# Fitting a helical minibinder to a ribosomal subunit interface protein

How does a small protein grip a surface made largely of long, polar side chains? The target, a ribosomal subunit interface protein from Candidatus Paceibacterota, presents helices rich in lysine, arginine and glutamine, with nonpolar patches among them. Water already solvates the polar groups well, so a binder that covers them must offer something in exchange.

The target sequence is: MNILVHAKNGEATKALRSFIKNQIKKVEKLGVPIRQVQVFLENIARKDSDPHRASVVVDVEVAGKKKVSVRSRAYDLYQAVVDASQDVLRQVRKQKEKNLTNTRKQQREIFRETEE

The starting binder is: HETEEQIERIRELIDEIEEANDQLDVIGLAIGRKLDAGEDVDALTAAYNRVEDRLSDIIAELEEAEQ

All structures and outcomes here come from computation, and none has been confirmed by experiment.

In the starting model, the binder's first helix runs from target R104 and L100 at one end of the site, past K26 and Q86, to Y78 at the other. Its second helix meets target K29 and K96. Each trial makes one edit to the best design so far and is compared with that design. An edit is carried forward only if it comes out ahead.

## The second helix's tip and the polar centre

Trial 1, E66L, comes out behind the starting design in the prediction. Binder E66, near the end of the second helix, forms a salt bridge with target K96. Leucine cannot pair with that charge, which may account for the loss, although the variant's placement is too uncertain to show what it does instead.

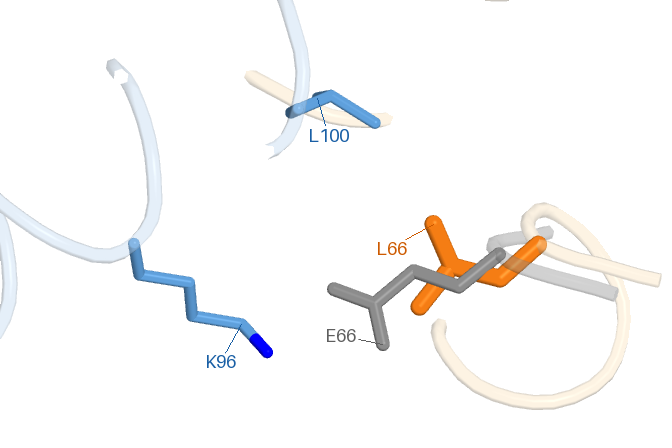
E66L overlaid on the earlier pose near target K96 and L100, with the old side chain in gray, the new one in orange and target residues in blue. Here and below, any dashes link polar atoms that lie close in one sampled model; the text follows the consensus of the predictions, so the two can differ.

In trial 2, D25E, predicted affinity is far lower. Binder D25 sits in the first helix, where it hydrogen bonds to target Q23 and Q86, forms a salt bridge with K26 and rests against V82. Glutamate keeps the charge but adds a methylene group, and no reliable arrangement of the complex emerges. The likely lesson is that these partners need the carboxylate at a particular distance from the binder's backbone.

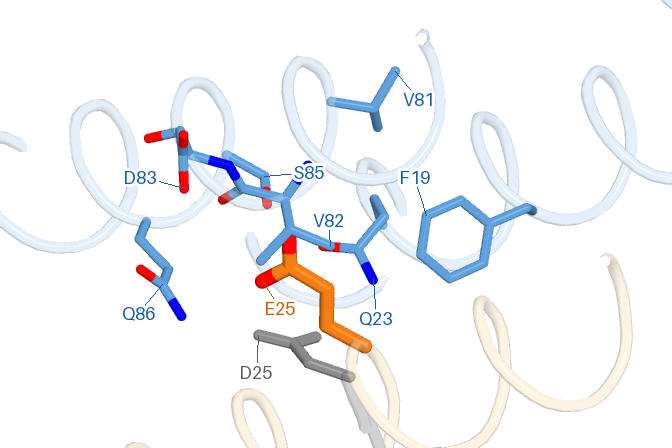
D25E overlaid on the earlier pose, among target residues including Q23, V82 and Q86.

Trial 3 makes N21K and falls far behind in the prediction. Binder N21, a helical turn from D25, lies against target K26. The lysine variant cannot be placed with confidence, but bringing a longer, positive side chain up to a target lysine plausibly causes repulsion or crowding.

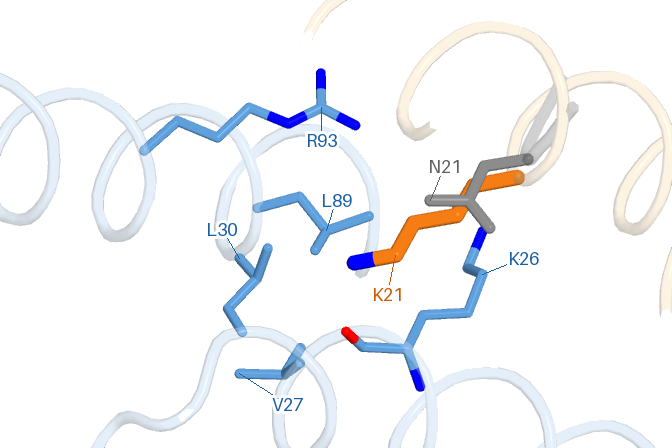
N21K overlaid on the earlier pose, near target K26, L30, L89 and R93.

With D22E in trial 4, predicted affinity is about the same. Binder D22 only grazes target Q86, and glutamate finds no lasting partner. The same lengthening that is so costly at position 25 is tolerated here, presumably because little depends on this side chain's reach.

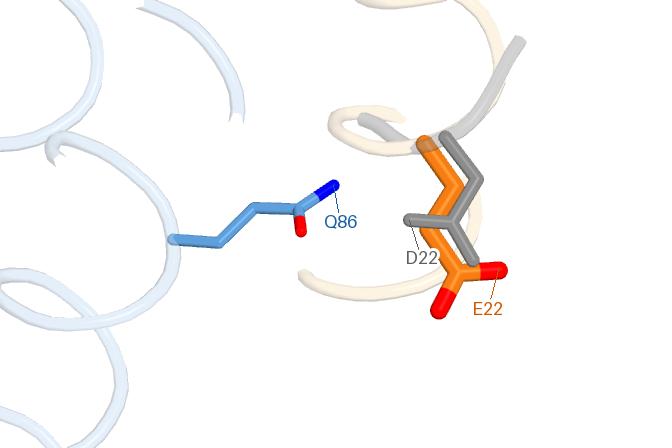
D22E beside target Q86.

## Around the aromatic patch

Trial 5, G32D, gives a far lower predicted affinity. Binder G32, late in the first helix, hydrogen bonds through its backbone to target Y78. Having no side chain, glycine lets a helix approach its partner closely. Aspartate probably obstructs that approach and puts a charge against a largely nonpolar patch, though there is no dependable model of the variant complex to confirm this.

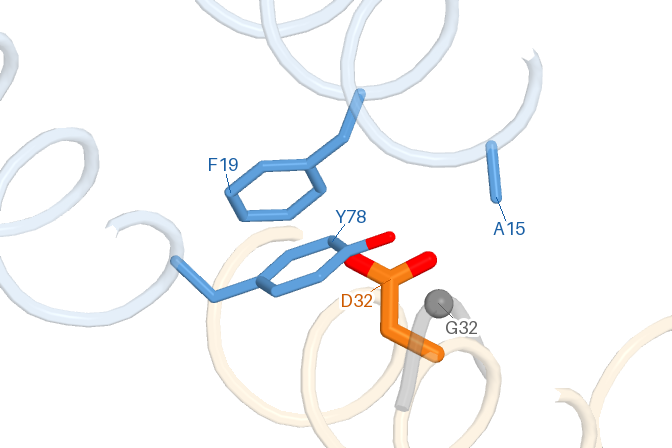
G32D overlaid on the earlier pose, facing target A15, F19 and Y78.

Trial 6 makes L35E, which comes out ahead in the prediction and is carried forward. At the end of the binder's first helix, leucine and glutamate both lie against target A15, so the contacts do not explain the gain. One possibility is that glutamate preserves the packing with its methylene groups while its charged tip suits the surrounding water.

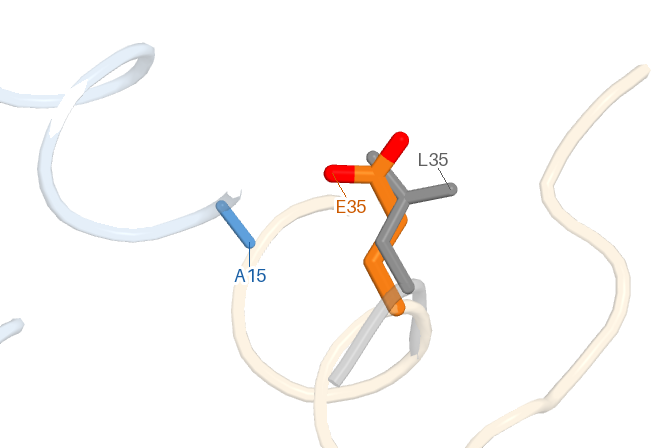
L35E beside target A15.

R33E, made on the L35E design in trial 7, lands far behind in the prediction. Binder R33 forms a salt bridge with target D76 and leans on Y78. Reversing its charge leaves the binding mode uncertain, plausibly because an acid now faces an acid and arginine's long contact surface is gone.

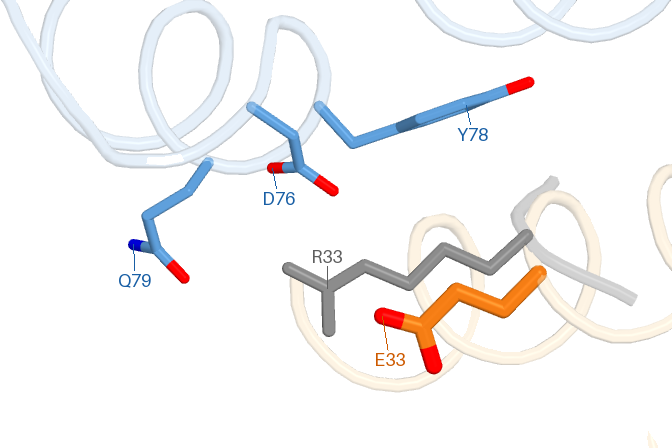
R33E overlaid on the earlier pose, near target D76, Y78 and Q79.

Trial 8, L29I, comes out about level and is not kept. Binder L29 nestles against target F19, Y78 and Q79, and isoleucine holds these while adding V82. Elsewhere, binder R33 trades its packing against target Y78 for packing and hydrogen bonding with Y75, and binder E18 stops packing against target R93. The patch appears to accept either shape of aliphatic side chain.

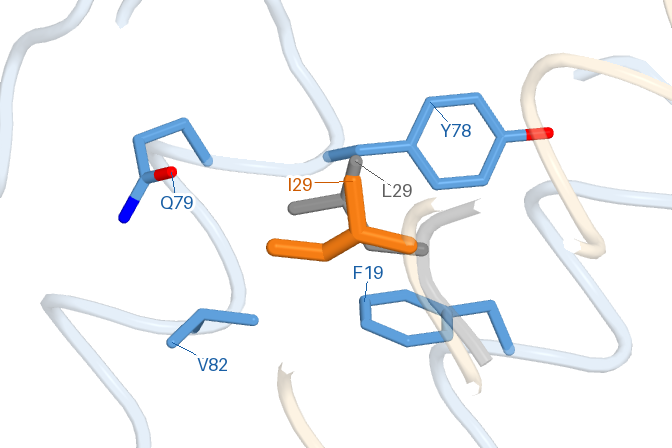
L29I among target F19, Y78, Q79 and V82.

## Charged and polar contacts along both helices

For D25N, trial 9, predicted affinity drops a long way. Asparagine is almost the size of aspartate and can still hydrogen bond, but it has no charge to pair with target K26. It also replaces an acceptor oxygen with a donor group, which may alter the fit to target Q23 and Q86. The variant has no trustworthy placement, but read alongside D25E, it suggests that both charge and length matter.

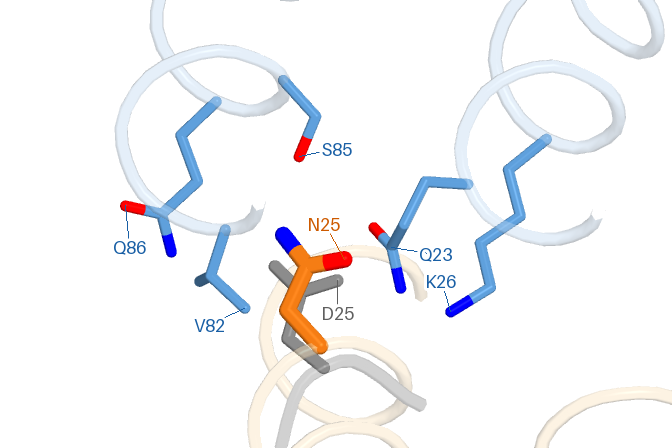
D25N with target Q23, K26, V82 and Q86.

Trial 10 makes R33S and finishes far behind in the prediction. Serine is too short to reproduce arginine's contacts with target D76 and Y78, and the modelled complex becomes unreliable. Because serine is neutral, repulsion alone cannot explain both edits at this position. Losing the arginine's own contacts is the likelier common cause.

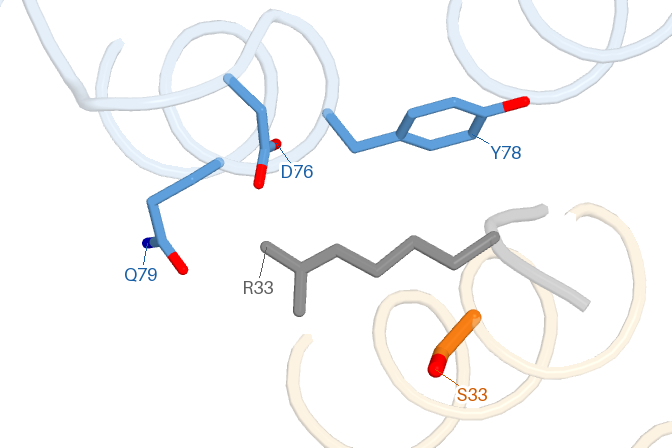
R33S near target D76, Y78 and Q79.

In trial 11, S56D, predicted affinity is higher, and the edit joins L35E in the best design so far. Binder S56, on the second helix, hardly reaches target K29, whereas aspartate forms a salt bridge with it. The binder also shifts, losing the packing of its E18 against target R93 and the bridge from its E66 to target K96. The new charge pair probably helps, though its effect cannot be separated from that movement.

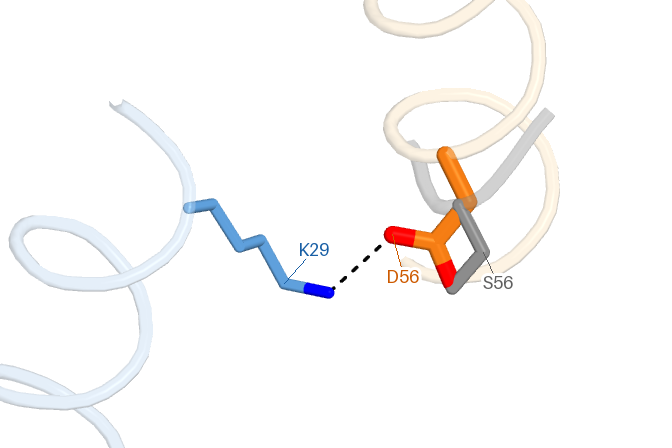
S56D beside target K29.

Trial 12, D25W, comes out far behind in the prediction. A bulky, neutral indole replaces the small carboxylate that links target Q23, K26 and Q86, and the binder no longer settles convincingly on the site. Any extra nonpolar contact with target V82 seems unable to compensate for the loss of a compact polar network.

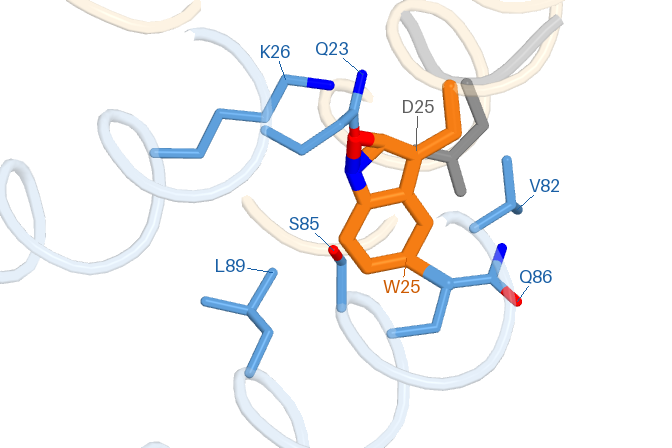
D25W among target residues including Q23, K26, V82 and Q86.

With Y48L in trial 13, predicted affinity is much lower. Binder Y48, on the second helix, rests against target N22, which the shorter leucine only brushes. Binder E52 loses its salt bridge to target K25, and binder N21 its backbone hydrogen bond to target K26. Binder E18, L24 and E66 gain contacts with target R93, K26 and K96 respectively, but these evidently do not compensate. The ring may help seat this part of the second helix.

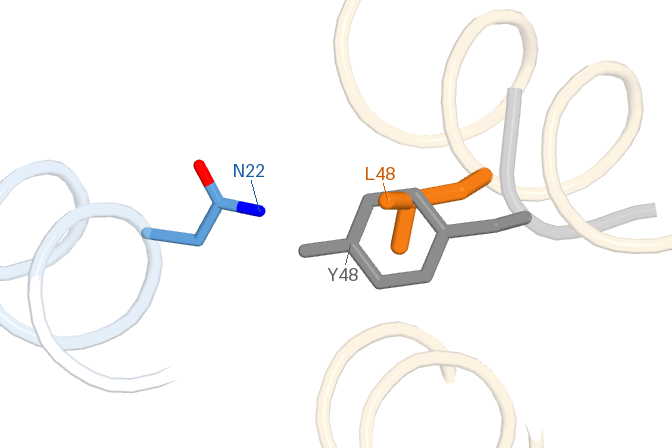
Y48L beside target N22.

Trial 14 repeats R33S, now with S56D present, and again falls far behind in the prediction. In this background, binder R33 hydrogen bonds to target Y75 as well as pairing with D76 and lying against Y78. With serine, the binder's position is unresolved. The added salt bridge on the second helix apparently cannot stand in for this arginine.

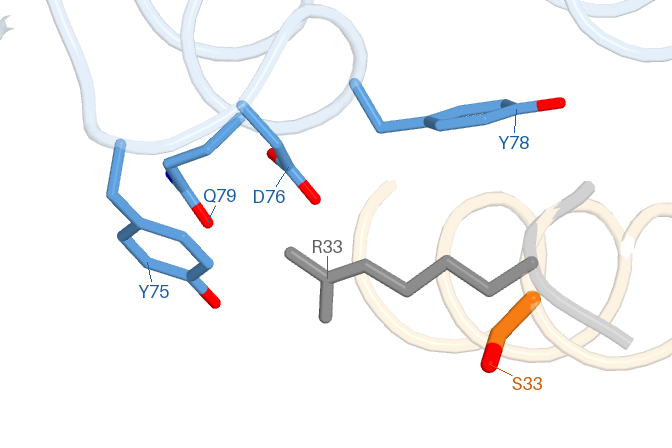
R33S overlaid on the earlier pose, near target Y75, D76, Y78 and Q79.

## The binder's ends and the target's long helix

Trial 15 makes E2Y, which raises predicted affinity and is carried forward. Binder E2, in the loop before the first helix, has no persistent contact with the target, while tyrosine lies against target L100. Binder I10 now meets L100 too, and binder R11 gains packing and a salt bridge with target E97, although binder L55 loses its packing against target K29. Covering the leucine with a ring plausibly steadies this end of the interface.

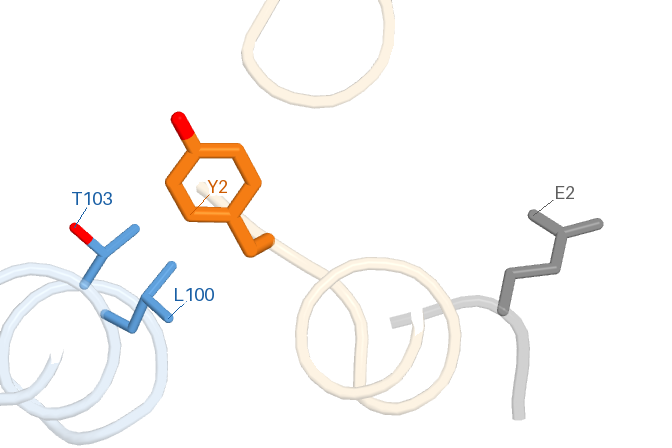
E2Y near target L100 and T103, with the earlier binder overlaid on the new pose.

E63K, trial 16, leaves predicted affinity essentially unchanged and is not kept. Binder E63, on the second helix, has no steady partner, and lysine only skims target K29. Binder R11 also loses its packing against target E97. Even a charge reversal seems to matter little at a position so loosely engaged.

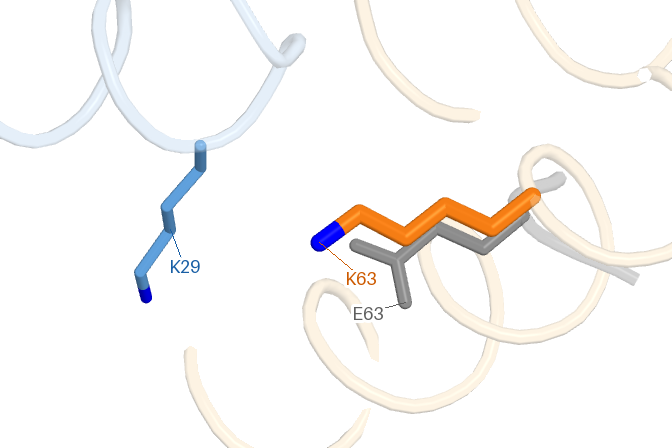
E63K near target K29.

Trial 17, R11N, comes out behind in the prediction. Binder R11, on the first helix, lies along target E97 and pairs with its charge, whereas the short, neutral asparagine scarcely reaches it. Packing between binder E18 and target R93 is lost as well. Since trial 16 gives up the packing against E97 at no clear cost, the salt bridge is probably the more valuable part of the arginine's contact.

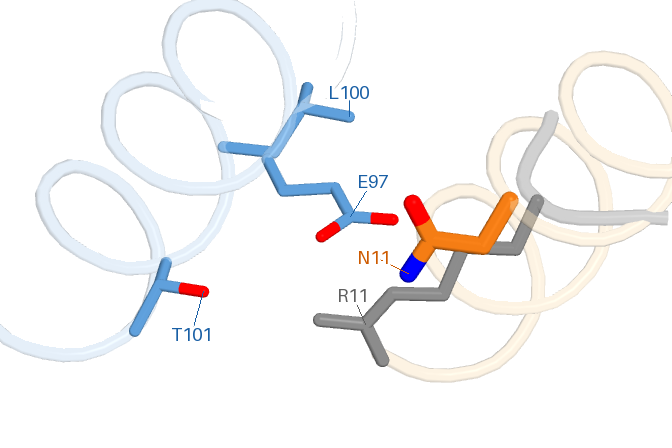
R11N with target E97, L100 and T101.

In trial 18, Y2F, the prediction is about even, so tyrosine stays. Phenylalanine rests against target L100 as tyrosine does, while binder R11 no longer packs against target E97. Removing the hydroxyl makes little difference, which suggests that the ring is what counts at binder position 2.

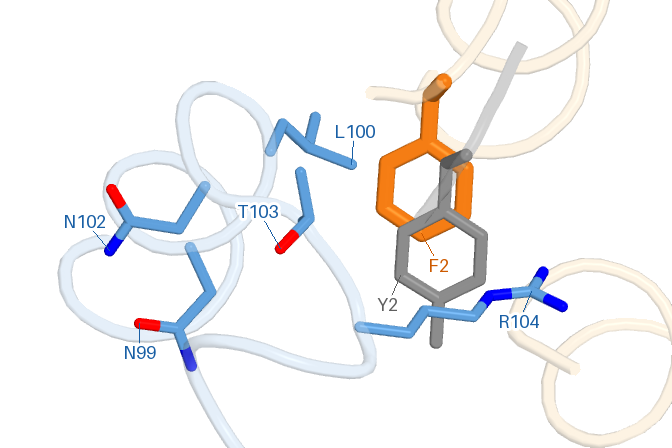
Y2F near target residues including L100, T103 and R104.

## What this target asks of a binder

The best design overall carries E2Y, L35E and S56D. Its interface is modelled with confidence, and its predicted affinity is far higher than that of the starting design.

Its sequence is: HYTEEQIERIRELIDEIEEANDQLDVIGLAIGRKEDAGEDVDALTAAYNRVEDRLDDIIAELEEAEQ

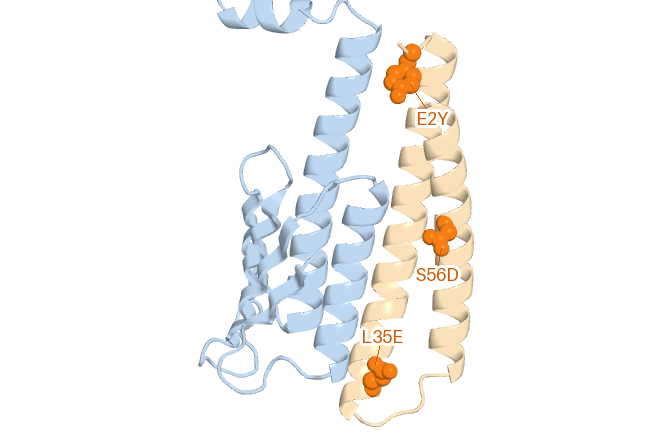
The whole final complex, with the target in pale blue, the binder in pale orange and the side chains that differ from the start as orange spheres.

At the centre of the site, the predictions favor aspartate at binder position 25, facing target Q23, K26 and Q86. Longer, neutral and bulky replacements all fare far worse, as does lysine in place of binder N21. Around target Y78, they favor glycine at binder position 32, leucine or isoleucine at 29, and arginine at 33 to reach target D76. Glutamate is preferred to leucine at binder position 35, for reasons that remain unclear.

On the binder's second helix, the predictions favor tyrosine over leucine at 48, against target N22, and acids at 56 and 66, opposite target K29 and K96. Near the binder's N terminus, they favor an aromatic ring at 2 to cover target L100 and arginine at 11 to pair with target E97. Binder positions 22 and 63 tolerate the edits tried. Overall, the modelled site rewards matched charges and covered nonpolar patches, and the changes to avoid are those that remove a charge partner, bring like charges into close contact or add bulk where the fit is already tight.